The site on this archaeal RelE/StbE family toxin, an mRNA interferase, poses a mixed chemical problem. Its helices set greasy leucines and isoleucines among charged lysines, and beside them a strand offers backbone groups for hydrogen bonding. The binder facing all this is a nanobody.

Target sequence: MKYKLQLSNKTLKHLKKLDKYQKIEIIKVFQRIVDNPYMFKPLRYELKGYYRARIGRYRIIFKIDKDIVFIVGIEHRKKAY

Starting nanobody: QVQLVESGGALVQPGGSLRLSCAASGFIFNILMTRWYRQAPGKEREWVAGMFVDDGVTSYEDSVKGRFTISRDDARNTVYLQMNSLKPEDTAVYYCNVLSTRSYWGQGTQVTVSS

The predicted pose of the binder on its target:
Amino acid sequence: MKYKLQLSNKTLKHLKKLDKYQKIEIIKVFQRIVDNPYMFKPLRYELKGYYRARIGRYRIIFKIDKDIVFIVGIEHRKKAY
Amino acid sequence: QVQLVESGGALVQPGGSLRLSCAASGFIFNILMTRWYRQAPGKEREWVAGMFVDDGVTSYEDSVKGRFTISRDDARNTVYLQMNSLKPEDTAVYYCNVLSTRSYWGQGTQVTVSS
Repeated sequence: MKYKLQLSNKTLKHLKKLDKYQKIEIIKVFQRIVDNPYMFKPLRYELKGYYRARIGRYRIIFKIDKDIVFIVGIEHRKKAY
Repeated sequence: QVQLVESGGALVQPGGSLRLSCAASGFIFNILMTRWYRQAPGKEREWVAGMFVDDGVTSYEDSVKGRFTISRDDARNTVYLQMNSLKPEDTAVYYCNVLSTRSYWGQGTQVTVSS
């Protein structure tokens, strides 16, 4: 494994509030990101330097610094409306 | 400098069991989840199991599901991996991981399953 995860405090607090099914999913989602973070979509304009992973109902925003994948935002579309 | 230290790796026969332990050398603030990984010779490190520490929600890689159990003893601040029905393909160095705002890794413990 080439990459280490880091989380913002905001993201960490958000992850603790996920329901059981979401938690089961997110454990696997993080693994897919750290296995190959550059396979995900690079963002443009004001978010240049960031990436977006869409895995299931999750949209995860992260950046890569050397061997660190820093998760800056997580959304789950349980209540999309 | 917090370090994780794995222990319990051994040589066992196929069908055997082992329990791995992972202890932290210091305090890790605000832990989200604990995870186990393994790395077989000539392969990349792979995820094995994970657990959210607050409510104990777990997930497992398909090849170990039903055979391996991740657990935590809050009183001892120790994470375990119970490995049952061990197979030769489970032979690997096993690594403990703790995720807070940062990731903490151990140095690994060797598990060898051989007839």

All structures and changes in binding here come from computation, not experiment. Numbering is sequential along each chain, and residues belong to the nanobody unless marked as the target's. Each round alters the parent, meaning the best design so far.

Round 1 is N30Y/M33I/T101L. N30 rests on target L12, M33 on target I27 and F30, and T101 on target N9 while bonding backbone to backbone with target L7. Does this trio favour binding or disfavour it?

Prediction: It strongly disfavours it. No reliable bound arrangement emerges, and the blame cannot be divided among the replacements.

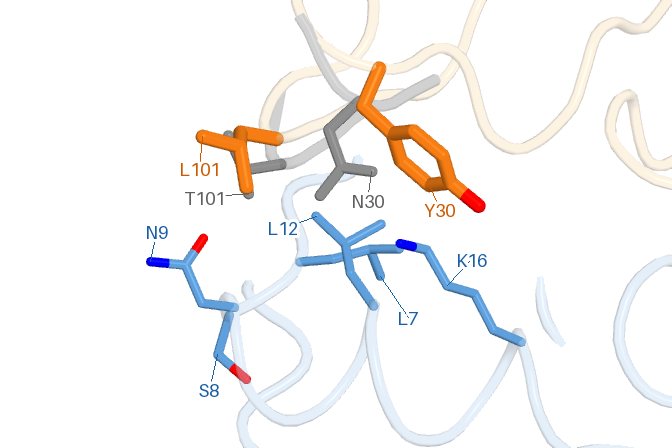
T101L and N30Y near target L7, N9 and L12, with old side chains gray, new ones orange and target residues blue. Each close-up shows one of several predicted models, with close polar atoms joined by dashes; a bond that most other predictions lack is treated as absent in the text.

Round 2 is S103F. This CDR3 serine hydrogen-bonds to the backbone of target L5 through both its own backbone and its hydroxyl. Would I regret ordering it?

Prediction: Probably; modelled binding gets much worse, with no trustworthy complex. Phenylalanine lacks the hydroxyl and may be too bulky beside the strand.

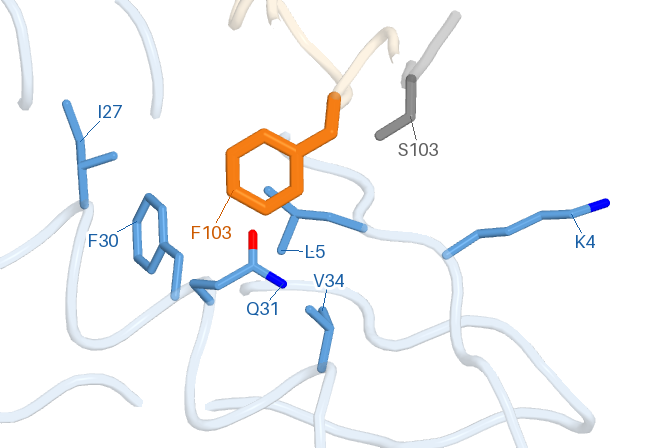
S103F with target K4, L5 and F30.

Round 3 is N30Y/I31Y/D55Y. N30 touches target L12, I31 grazes target K16, and D55 forms a salt bridge with target K23. Would you keep this variant or drop it?

Prediction: Drop it; expected binding suffers badly and the docking is uncertain. Added bulk or the lost charge pair could be responsible.

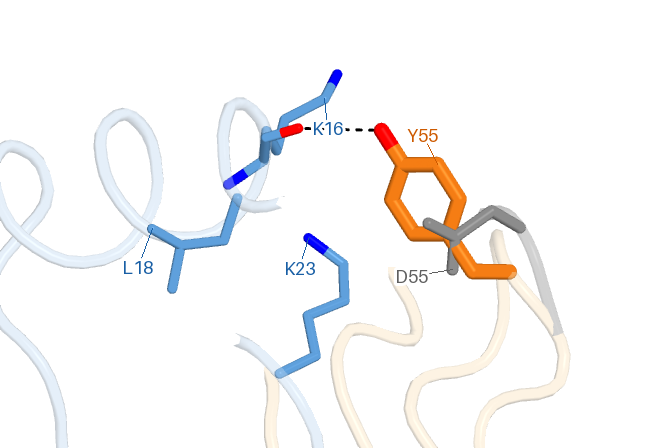
D55Y near target K16 and K23.

Round 4 is N30V, changing only the CDR1 asparagine that lies against target L12. If built, would it bind better than the parent?

Prediction: Probably not; it would fall far short, without a dependable pose. Valine looks a natural partner for leucine, so the result suggests that asparagine's polar amide or backbone preferences matter.

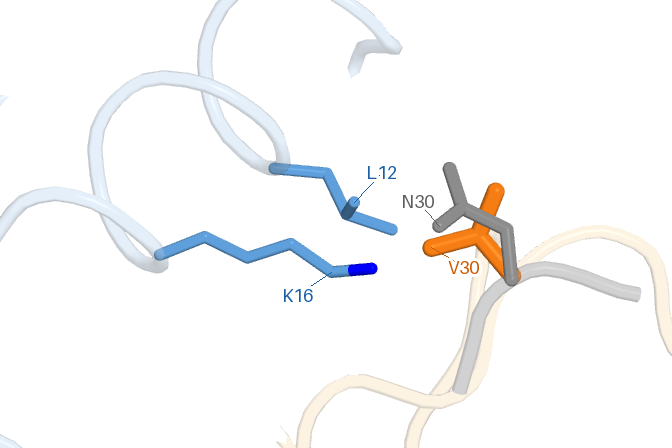
N30V laid onto the parent's pose, beside target L12 and K16.

Round 5 is S103Y, again at the serine doubly bonded to target L5. Does tyrosine favour binding or disfavour it?

Prediction: It heavily disfavours it, and no convincing complex forms. Tyrosine has a hydroxyl, but presumably holds it too far out to stand in for serine's.

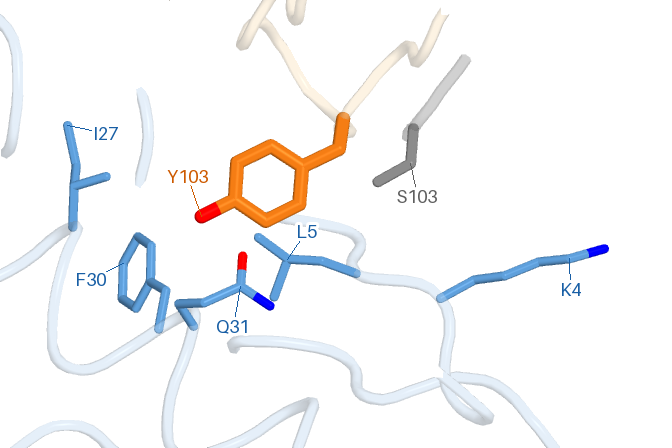
S103Y with target K4, L5 and F30.

Round 6 is N30W/V57M/T101F. N30 meets target L12, V57 lies against target K20, K23 and I24, and T101 contacts target L7 and N9. Is this an order I'd regret?

Prediction: Probably; computed binding drops steeply and the nanobody's placement is unclear. All three side chains grow, so crowding is plausible, though none is tested alone.

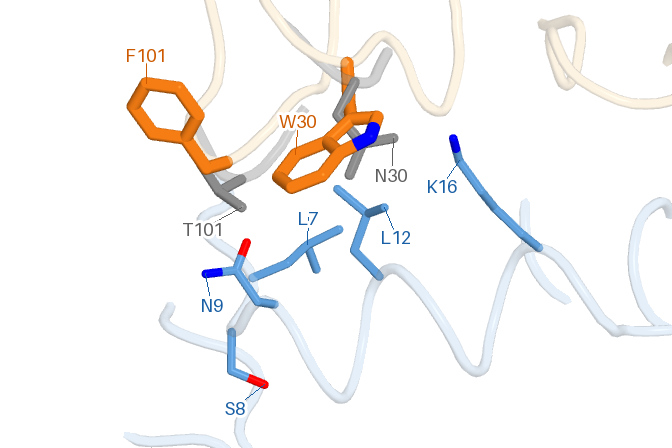
T101F and N30W laid onto the parent's pose, near target L7, N9 and L12.

Round 7 is L99W. This CDR3 leucine nestles against target L5, L7 and F30. Keep or drop?

Prediction: Drop it; binding is expected to suffer greatly, and no firm pose results. The patch is hydrophobic, but probably too tight for an indole ring.

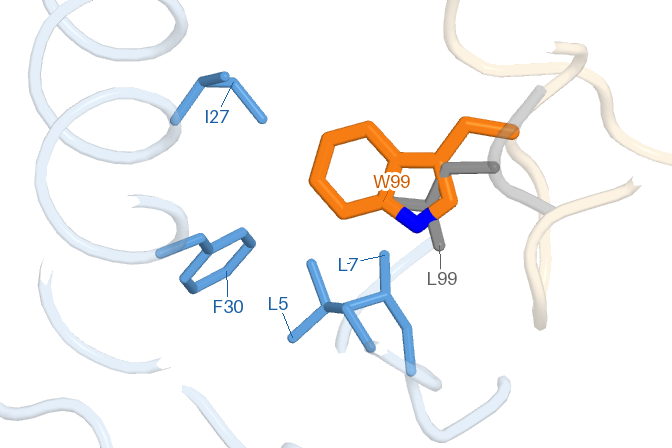
L99W among target L5, L7, I27 and F30.

Round 8 is I31D/S59G/S100V. I31 brushes target K16, S59 sits on target I24 and I27, and S100 only skims target L7 and L12. Would this variant outdo the parent at binding?

Prediction: Probably not; it would trail far behind, with no credible docking. Glycine gives up serine's packing, but either other replacement could matter as much.

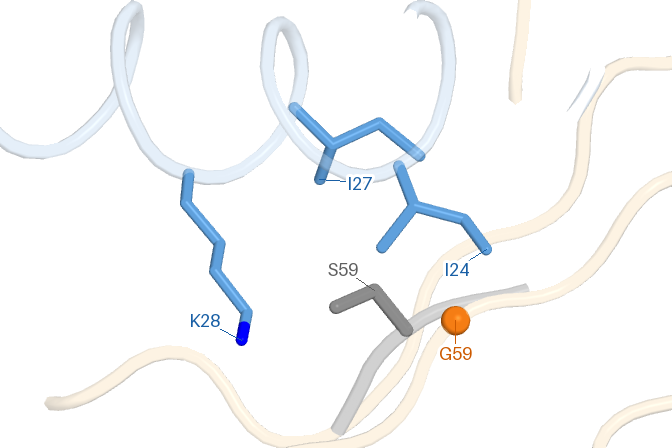
S59G near target I24, I27 and K28.

Round 9 is G50N, at a CDR2 glycine in faint contact with target I27. Does the added side chain favour binding or disfavour it?

Prediction: It sharply disfavours it, leaving the complex unresolved. There may be no room here, especially for a polar amide facing isoleucine.

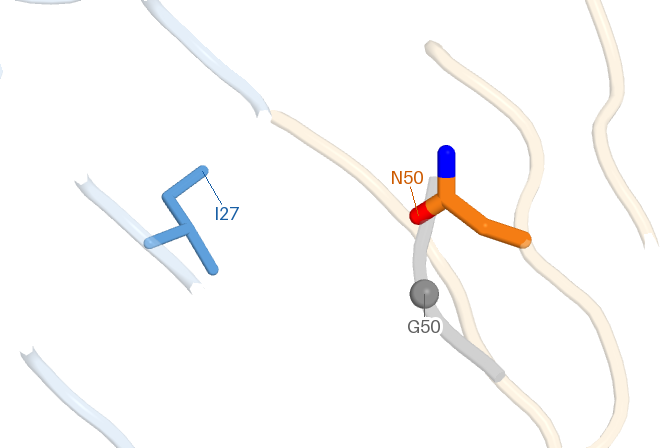
G50N beside target I27.

Round 10 is G50N/D55M/R102S. G50 grazes target I27, D55 pairs with target K23, and R102 leans on target Q6. Would I be sorry to have ordered it?

Prediction: Probably; modelled binding is far weaker, again without a reliable pose. G50N does this alone, so little is learned about its companions.

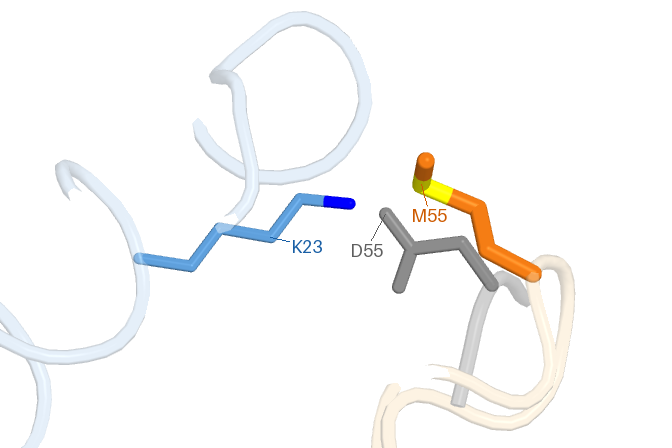
D55M beside target K23.

Round 11 is S103T, at the serine whose hydroxyl and backbone both engage target L5. Would you keep it or drop it?

Prediction: Keep it; expected binding improves, and this becomes the parent. Threonine retains the side-chain bond to the backbone of target L5, although the bond between backbones and R102's packing on target Q6 fade. Unlike the aromatics, it keeps a short-reach hydroxyl, and its branching may suit a strand-like shape.

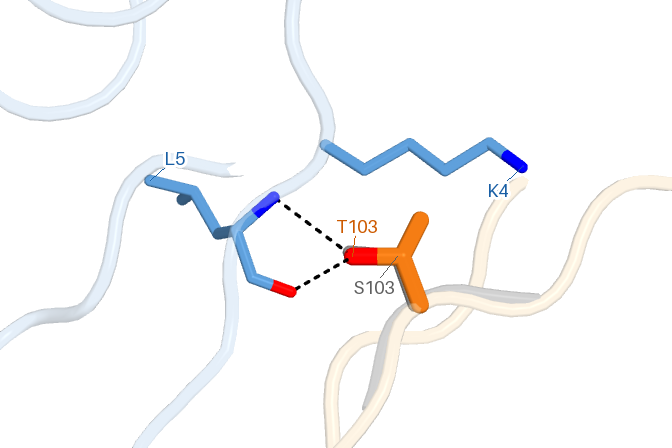
S103T beside target K4 and L5.

Round 12 is F29D/I31V/T58S. F29 has no lasting target contact, I31 brushes target K16, and T58 skims target I24 and I27. Once built, would this bind better than the parent?

Prediction: Most likely, yes, and all three replacements are carried forward. Their own contacts stay much the same, while F52 gains packing on target L15. The loops may settle differently, but no single replacement can be credited.

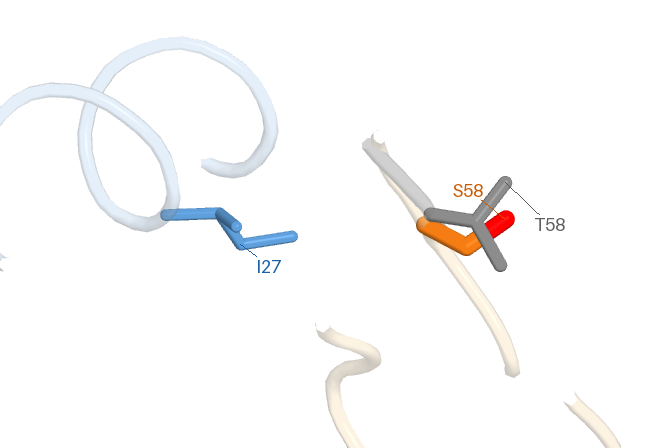
T58S near target I27.

Round 13 is L32G. This CDR1 leucine lies across target L12, L15 and K16. Does glycine favour binding or disfavour it?

Prediction: It disfavours it by a wide margin. G32 only just reaches target L12, and N30 loses the hydrogen bond it makes to target N9 in the parent. The leucine probably both covers the helix face and steadies its own loop.

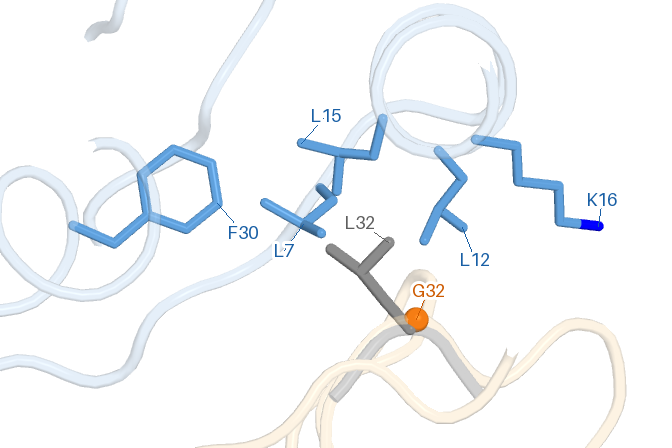
L32G with target L12, L15 and K16.

Round 14 is R35S, replacing an arginine that only lightly touches target L5 and Q31. Would ordering this one bring regret?

Prediction: Probably; computed binding is much poorer. S35 makes no steady contact, and the nanobody shifts. W47 picks up target I24 and K28, and F52 target K20, but N30 loses its bond to target N9, M33 its packing on target F30, and Y37 its packing on target M1. Arginine may brace the binding surface despite touching so little.

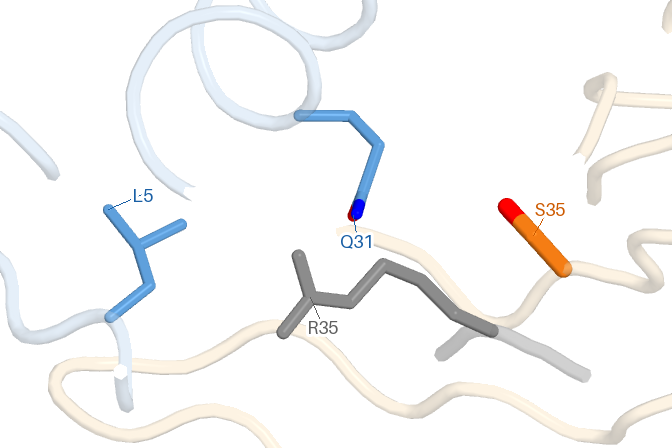
R35S near target L5 and Q31.

Round 15 is T101A/R102N/T103I. T101 bonds to the backbone of target L7 and packs against target L7 and N9, R102 grazes target L5 and Q6, and T103 bonds to the backbone of target L5. Keep or drop?

Prediction: Drop it; expected binding falls sharply, with no believable complex. Losing both threonine hydroxyls could loosen the hold on the strand, though the effects are not separated.

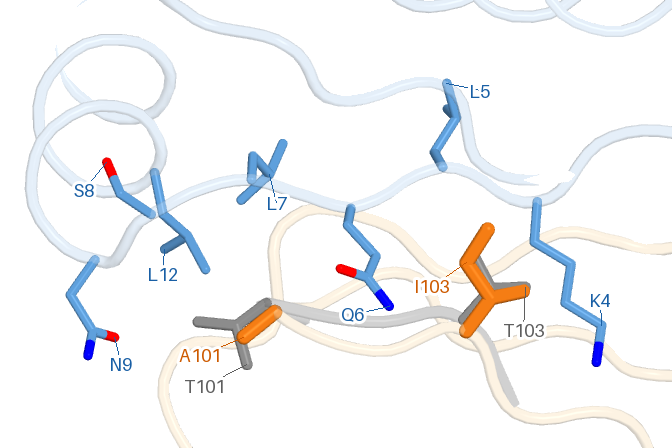
T101A and T103I laid onto the parent's pose, along target L5, L7 and N9.

Round 16 is N30R/M33L/R102L. N30 bonds to target N9 and touches target L12, M33 rests on target F30, and R102 skims target L5 and Q6. Would this variant beat the parent at binding?

Prediction: Probably not; it would fall well short. R30 keeps both contacts, L33 adds target I27, and L102 packs on target Q6. However, R30 comes close to the like charge of target K13, F52 loses target L15, and D54's salt bridge moves from target K23 to K16. Repulsion may contribute, but the cause is not isolated.

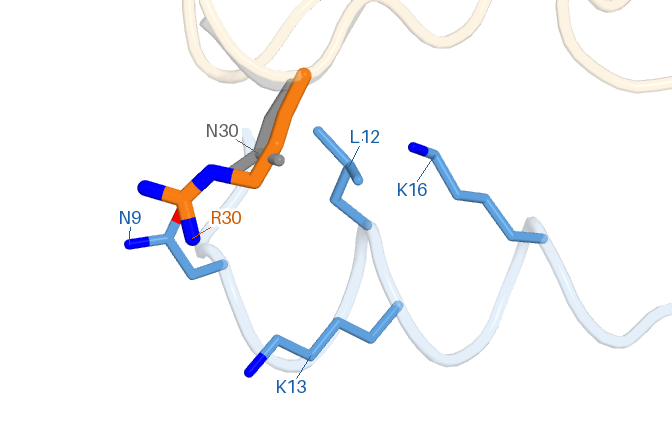
N30R among target N9, L12, K13 and K16.

Round 17 is L32K, at the leucine spanning target L12, L15 and K16. Does lysine favour binding or disfavour it?

Prediction: It greatly disfavours it, and no dependable pose is found. A positive charge probably sits poorly between two leucines and a lysine. Like glycine, it fails to supply leucine's greasy bulk.

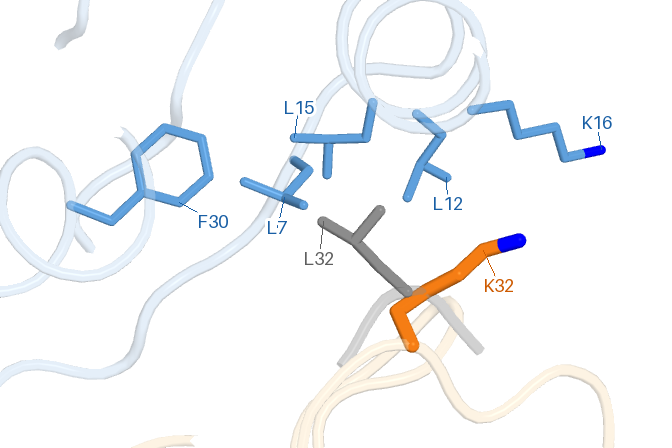
L32K with target L12, L15 and K16.

The best design overall is that of round 12, carrying F29D/I31V/T58S/S103T. It is predicted to bind far better than the start, with a confidently modelled interface.

Final nanobody: QVQLVESGGALVQPGGSLRLSCAASGFIDNVLMTRWYRQAPGKEREWVAGMFVDDGVSSYEDSVKGRFTISRDDARNTVYLQMNSLKPEDTAVYYCNVLSTRTYWGQGTQVTVSS

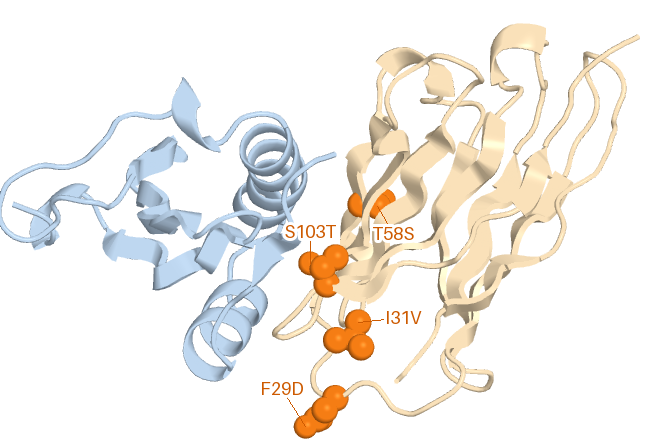
The final complex, with the target pale blue, the binder pale orange and side chains that differ from the start as orange spheres.

The predictions favour a snug hydrophobic centre: leucine at 32 on target L12, L15 and K16, and leucine at 99 on target L5 and F30. M33 adds to the cover on target F30, while W47, F52, V57 and S59 line the helix bearing target I24 and I27. Y37 and W105 meet target M1.

Around that centre, they favour well-placed polar groups. Threonine at 103 bonds to the backbone of target L5, and T101 pairs with that of target L7. N30 bonds to target N9, Y37 to target Q31, and D54 and D55 form salt bridges with target K23, though neither aspartate is tested alone.

The predictions argue against aromatic rings at 99 or 103, glycine or lysine at 32, valine at 30, and probably positive charge near target K13. They also favour leaving G50 and R35 in place, however slight their contacts look.